The target is a TPR-region domain-containing protein from the family Onchocercidae.

Target sequence: MEWRNELDLYESGLQVCPNNAKIHYNIAKIMADNGDINRATVNYINALRLNPTYENAMNNLANIYLKYDRNIEAEQLLRKAIKIRPSFAAAWMNLGLAQLAQKRYKVNI

Starting minibinder: MSAREEIREIIKDNAEEAIENFKDILEFAKKKGYSDEELEELKEIGIDVFIRAVLVDVNEYLKENA

Co-folded model of the target and the binder:
């Protein structure tokens, strides 16, 4: 129940600051952590619409794509995140996972 | 803070981040049914990522303090 209280706080913050990309990012994290992948995806996309260089949102959206085997789309987001912050270790490791998943397909053919 | 202390902090911060990312990525790959050999390849990637992150941060420090 604590996550519903935190969610209510962020949603109230959107009423005050409707164009705050970080609020959408935090909502998306809560939704993803609680299994609502559709709302998580929408909110990560809204965060990126409001802040097109939000590398943390790119990485977390790519994690959703990896979960659903959309490995090429995940790689595209991760390459963007790395261009913005070259030391972004999580994005580099997720890029490696996306590339390994694509290689696994080629090896099995 | 001395150069030695700054470089130690860079290494520590990068190691903590790498350990957290390792845990998350390895758990995900295990759930997807990756083999032990594939999990080892991911560990090698993570080591390379850790080394790169350290080198980037140390180089930035040296450019600013050399």
């Amino acid at each position: 129940m604590e996550w519903r209280n935190e969610l209510d706080l962020y949603e109230s913050g959107l009423q005050v600051c409707p164009n705050n990309a970080k609020i959408h990012y935090n909502i998306a994290k809560i939704m993803a952590d609680n299994g609502d992948i559709n709302r998580a995806t929408v909110n990560y996309i809204n965060a990126l619409r409001l802040n097109p260089t939000y590398e943390n949102a790119m990485n977390n959206l790519a994690n959703i794509y990896l979960k659903y085997d959309r490995n090429i789309e995940a790689e595209q987001l991760l390459r963007k995140a790395i261009k913005i912050r070259p030391s972004f270790a999580a994005a580099w490791m997720n890029l490696g996972l996306a590339q390994l998943a694509q290689k696994r397909y080629k090896v099995n053919i | 803070m001395s150069a030695r202390e700054e470089i130690r902090e860079i290494i520590k911060d990068n190691a903590e981040e790498a350990i957290e990312n390792f845990k998350d990525i390895l758990e995900f790959a295990k759930k997807k049914g990756y083999s032990d050999e594939e999990l080892e390849e991911l560990k090698e990637i993570g080591i390379d990522v850790f080394i790169r992150a350290v080198l980037v941060d140390v180089n930035e420090y040296l450019k600013e303090n050399a």

The minibinder has 66 residues, with two helices linked by a loop, and it begins without any reliably predicted way of sitting on the target. All structures and mutation effects here come from computational prediction, not from measurement.

Each design is built on and compared with the template, the best sequence so far. Residues discussed with numbers below 60 belong to the binder, and those above 60 to the target.

## Design 1

With V49->G, in the second helix, predicted affinity rises sharply. The binder now has a defined placement, with G49 just grazing the target's A89 and W92. Glycine has no side chain to contribute, so the gain probably comes from clearance: valine may have held the helix away from this surface. This design becomes the template.

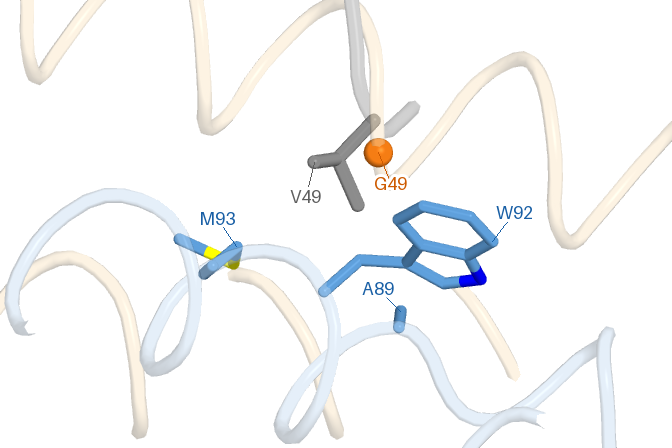
V49->G near the target's A89, W92 and M93, with the old side chain in gray, the new residue in orange and target residues in blue. Only one of the repeated predictions is pictured each time, with dashes for its possible hydrogen bonds; the text follows the consensus of the predictions, so the two can differ.

## Design 2

F22->I + I25->Y, both in the first helix, is predicted to impair binding. Position 22 still touches the target's M93. Y25 keeps the isoleucine's contacts with M93, N94 and L97 and adds hydrogen bonds to N63 and N94, while the binder's K32 loses a backbone hydrogen bond to R104. The new bonds are not enough, and neither mutation can be blamed alone. The template stays.

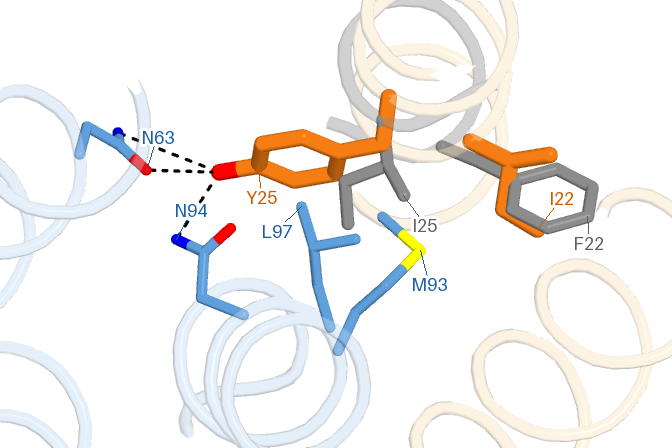
I25->Y and F22->I with the target's N63, M93, N94 and L97.

## Design 3

The binder carrying F28->Y + R52->G is less likely to bind, by the model. Y28 still lies against the target's K67 and L97 and hydrogen-bonds to the backbone of L66, but G52 gives up the arginine's contact with W92. Elsewhere, the binder's E17 gains a salt bridge to R85, and the K32 bond to R104 disappears. Uncovering the tryptophan is a plausible cost, though untested on its own. Both mutations are dropped.

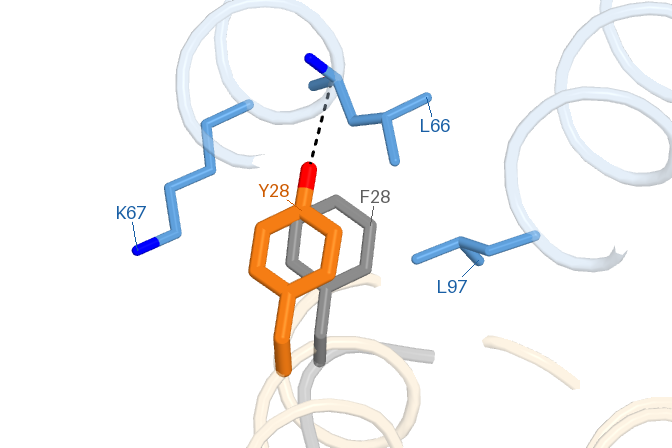
F28->Y with the target's L66, K67 and L97.

## Design 4

G46->L + A53->P, in the second helix, is expected to reduce affinity. L46 rests against the target's M93, which glycine only brushed, and position 53 shifts from S87 to W92. The binder's N21 and I45 gain contacts with M93 and L100 respectively, while I25 loses N94. Proline lacks the backbone NH that a helix relies on, making it a suspect, but this pair cannot separate the two effects. The template is unchanged.

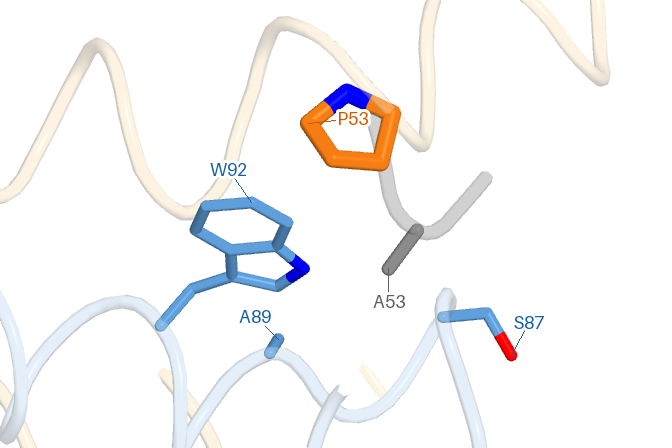
A53->P with the target's S87, A89 and W92.

## Design 5

A18->F leaves predicted affinity about where it was. Neither residue at this first-helix position makes a lasting contact with the target, so the added ring apparently has nothing to bury itself against. The template keeps A18.

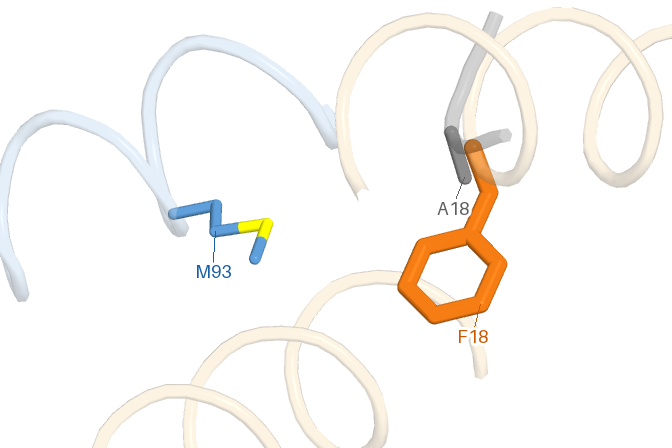
A18->F with the target's M93.

## Design 6

Predicted affinity falls with I25->A. Isoleucine spans the target's M93, N94 and L97, whereas alanine reaches only M93. The short side chain probably leaves part of this largely nonpolar patch uncovered. I25 stays.

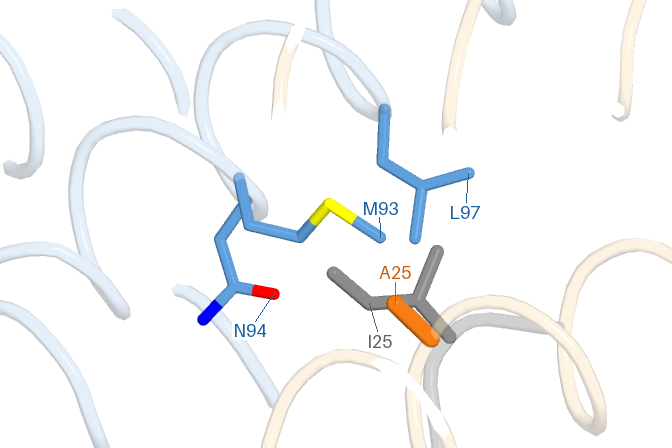
I25->A with the target's M93, N94 and L97.

## Design 7

N21->T + R52->K is predicted to improve binding. In the first helix, T21 keeps the asparagine's contact with the target's A90 and adds M93, a plausible partner for threonine's methyl group. In the second, K52 lies against W92 as arginine did. The K32 bond to R104 is lost here too, so it seems dispensable. The credit belongs to the pair, and both mutations enter the template.

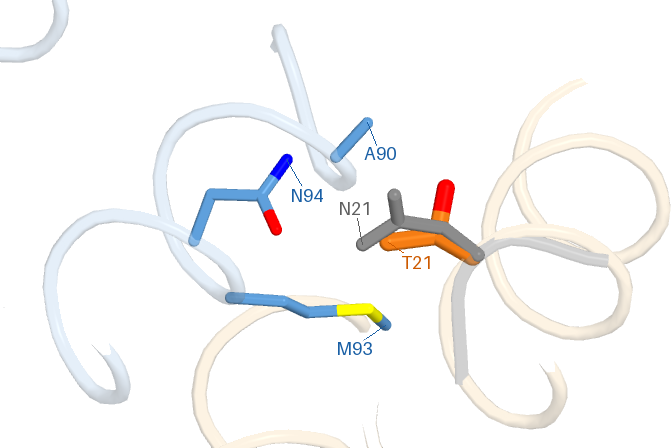
N21->T with the target's A90, M93 and N94.

## Design 8

K32->R, toward the end of the first helix, makes the binder less likely to bind, by the model. Arginine preserves the salt bridge to the target's D69 and adds a hydrogen bond to the backbone of K67. These contacts do not explain the decline. The template retains lysine.

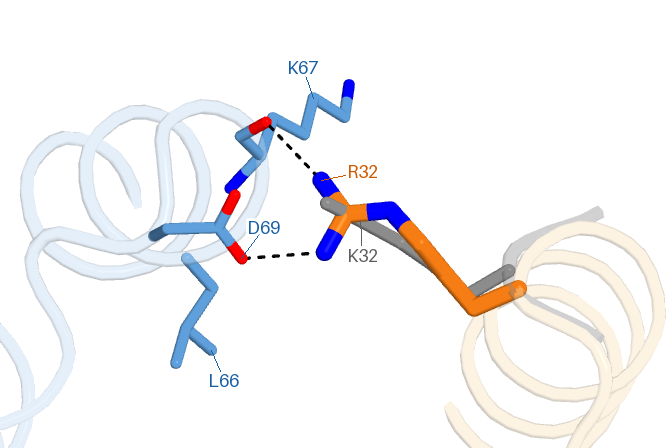
K32->R with the target's L66, K67 and D69.

## Design 9

In the binder's loop, Y34->F is expected to reduce affinity. The ring still meets the target's L97, L100 and R104, and now A101 as well. The tyrosine hydroxyl may suit this partly polar edge, but no lost contact accounts for the result. Y34 is kept.

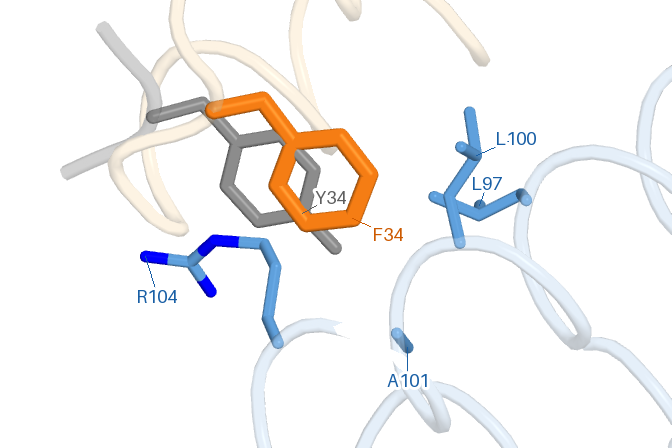
Y34->F with the target's L97, L100, A101 and R104.

## Design 10

I25->R has little effect on predicted binding. Arginine covers the same target residues as isoleucine, M93, N94 and L97, and the binder's L42 picks up M93. The hydrocarbon stem of arginine can probably stand in for isoleucine in a way that alanine cannot. The template does not change.

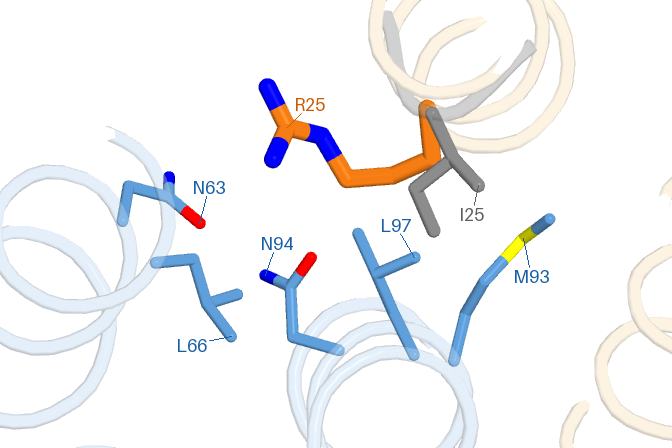
I25->R with the target's N63, L66, M93, N94 and L97.

## Design 11

G46->L, this time alone, is expected to enhance affinity greatly. A glancing contact with the target's M93 becomes a solid one, and the binder's I45 gains L100, although Y34 leaves L97. Leucine likely fills a gap beside the methionine, and it also favors a helix more than glycine does. This points to proline as the problem in design 4, though that template differed at positions 21 and 52. L46 joins the template.

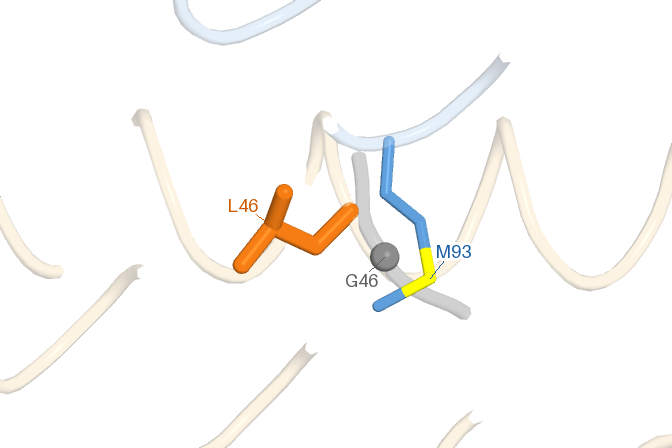
G46->L with the target's M93.

## Design 12

With I25->K, predicted affinity holds roughly steady. Lysine keeps the target's L97, lets go of M93 and N94, and hydrogen-bonds to N63. The template's salt bridge between the binder's E17 and R85 is lost. The new polar contact may offset the reduced nonpolar coverage. I25 remains.

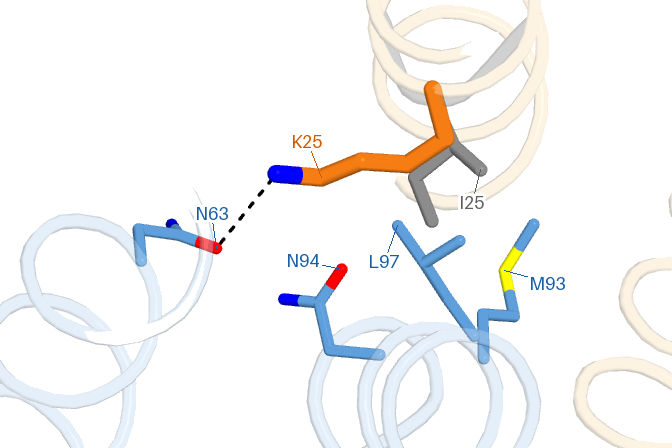
I25->K with the target's N63, M93, N94 and L97.

## Design 13

E17->S + F50->L is about as likely to bind as the template, by the model. Serine cannot keep the salt bridge to the target's R85. In the second helix, L50 skims A89 and M93, where phenylalanine skimmed only M93. Unless the effects cancel, neither the bridge nor the ring matters much. Neither mutation is adopted.

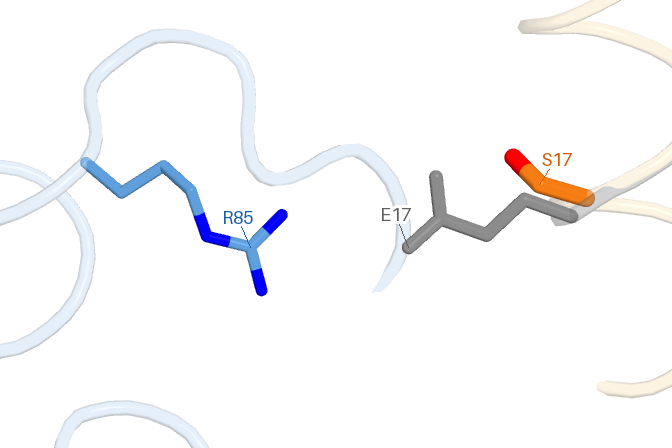
E17->S with the target's R85.

## Design 14

I25->K + V56->A brings no clear shift in predicted affinity. K25 hydrogen-bonds to the target's N63 and N94 and lies along N94 and L97, leaving M93. In the second helix, A56 touches P86 and S87 just as valine does, suggesting that a small side chain suffices at this target loop. The binder's Y34 regains L97, and E17 loses R85. The template stands.

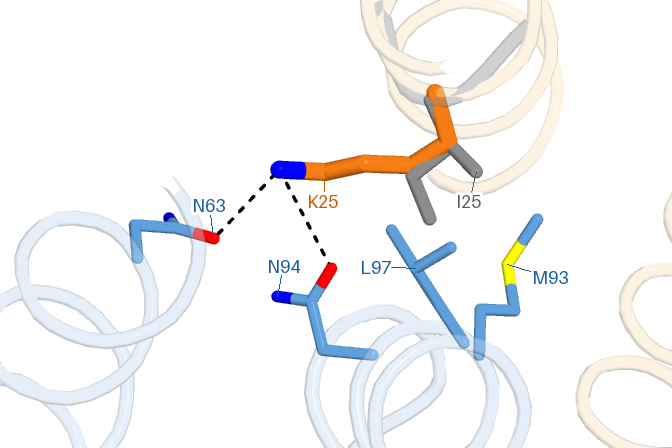
I25->K with the target's N63, M93, N94 and L97.

## Design 15

Predicted binding is essentially unchanged by L46->I. Isoleucine takes over the contact with the target's M93, and the binder's F50 settles more firmly against the same residue. Position 46 seems to need nonpolar bulk more than a particular branching pattern. Leucine stays.

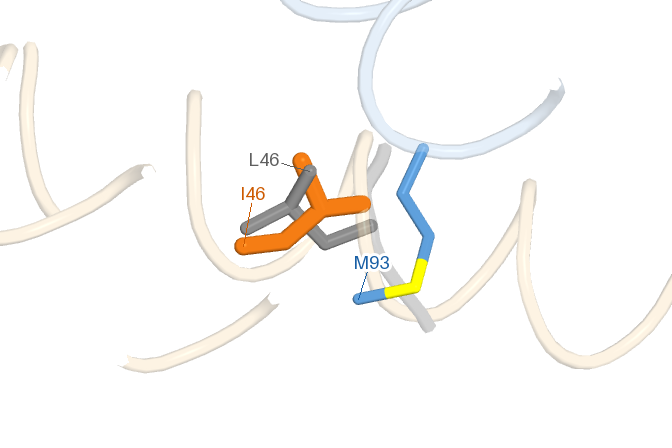
L46->I with the target's M93.

## Design 16

I45->L + K52->E, in the second helix, is predicted to neither improve nor impair binding. L45 covers the target's G96 and L100 as isoleucine did, E52 stays against W92, and the binder's Y34 regains L97. Tolerance of a reversed charge suggests that the tryptophan contact depends on the side chain's stem more than its tip. The template is retained.

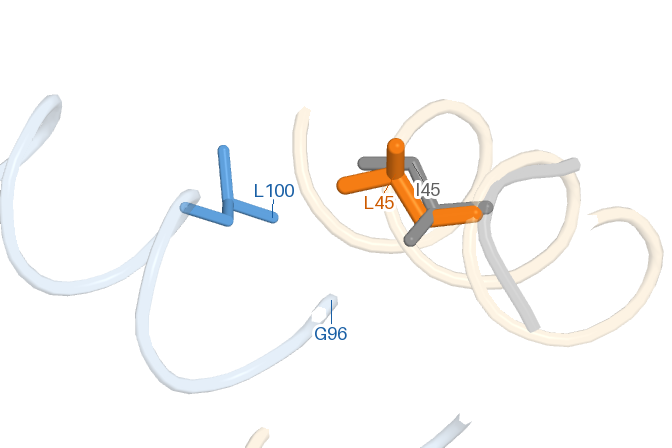
I45->L with the target's G96 and L100.

## Design 17

For F22->M + F50->Y, expected affinity is much the same. M22 maintains contact with the target's M93, and Y50, like phenylalanine, only brushes it. The binder's Y34 gains L97 while E17 loses R85. An aromatic ring appears optional at position 22, at least in this pairing. Neither mutation is carried forward.

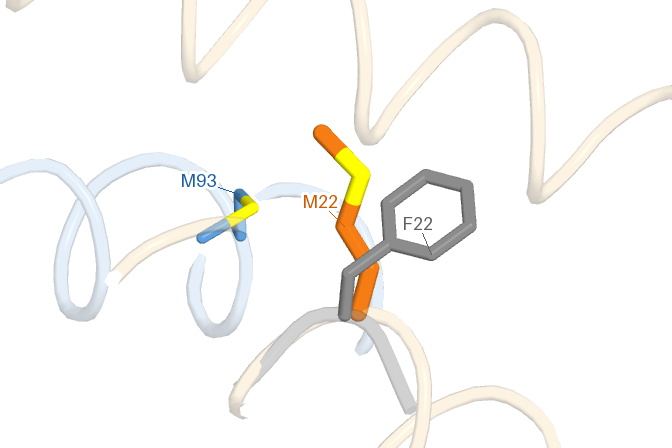
F22->M with the target's M93.

## Design 18

K32->D + I45->L hardly moves predicted affinity. Aspartate replaces the salt bridge to the target's D69 with a close pair of negative charges, while L45 again covers G96 and L100. The binder's F28 loses L66, and Y34 gains L97. Water may screen the repulsion at this edge of the interface, and the bridge appears to contribute little. The template stays as it is.

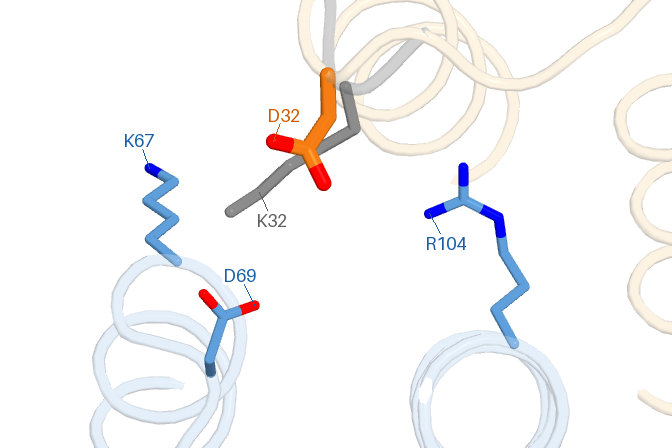
K32->D with the target's K67, D69 and R104.

## Design 19

A53->V is predicted to impair binding. Valine keeps the alanine's contacts with the target's S87 and A89 and adds W92. The binder's Y34 gains L97, but D57 loses its hydrogen bond to S87. Like proline in design 4, valine is bulkier and less suited to a helix than alanine, and it may disturb a close fit. A53 is kept.

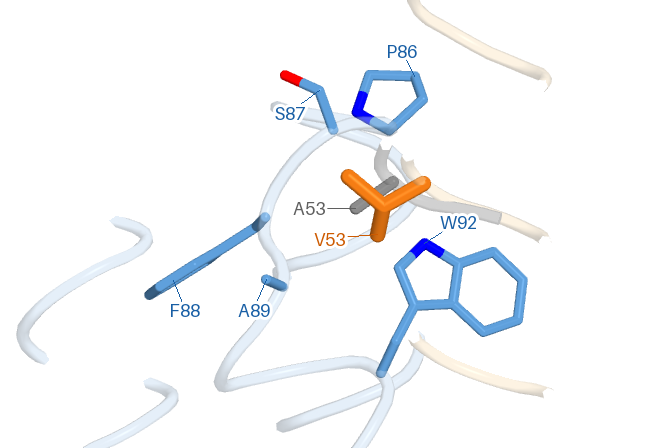
A53->V with the target's P86, S87, F88, A89 and W92.

## The best design

Design 11 is the best overall, carrying N21->T + G46->L + V49->G + R52->K. Its interface is confidently modelled, and its predicted affinity is far above that of the start.

Final sequence: MSAREEIREIIKDNAEEAIETFKDILEFAKKKGYSDEELEELKEILIDGFIKAVLVDVNEYLKENA

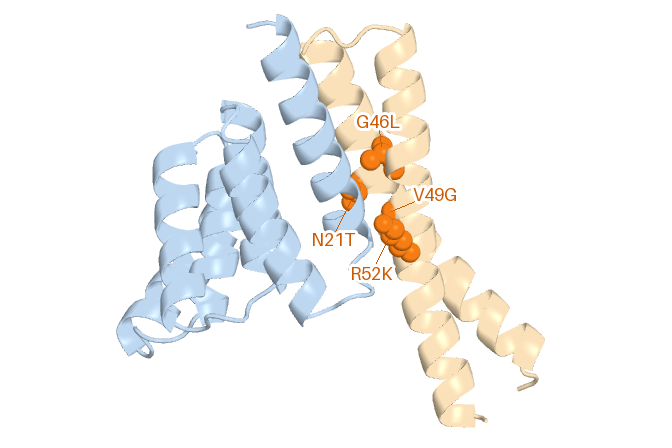
The whole final complex, with the target in pale blue, the binder in pale orange and side chains that differ from the start as orange spheres.

## What this target wants

The predictions favor a binder that covers the largely nonpolar helical face around the target's M93, L97 and L100. Binder residues T21, F22, I25 and L46 surround M93, while I25, F28 and L42 meet L97, and Y34, L42 and I45 cover L100.

The largest predicted gains come from placing bulk and clearance one helical turn apart. Position 46 favors leucine or isoleucine against M93, whereas position 49 favors glycine over valine beside A89 and W92. Position 53 does best as alanine, with D57 hydrogen-bonding to the target's S87 nearby.

Position 25 needs enough length to reach L97, which isoleucine, arginine and lysine all supply. T21 and K52 are favored as a pair, and a long side chain of either charge at 52 can lie against W92. Tyrosine is preferred to phenylalanine at 34.

Salt bridges ring the interface, from the binder's E17, K32, E38 and E41 to the target's R85, D69, R104 and K103 respectively. The first two can be lost with little predicted cost, and the others are untested.

The predictions argue against alanine at 25, valine and probably proline at 53, and arginine at 32. Extra hydrogen bonds from positions 25, 28 and 32 never accompany a predicted gain, so a close fit of shapes looks more valuable here than added polar contacts.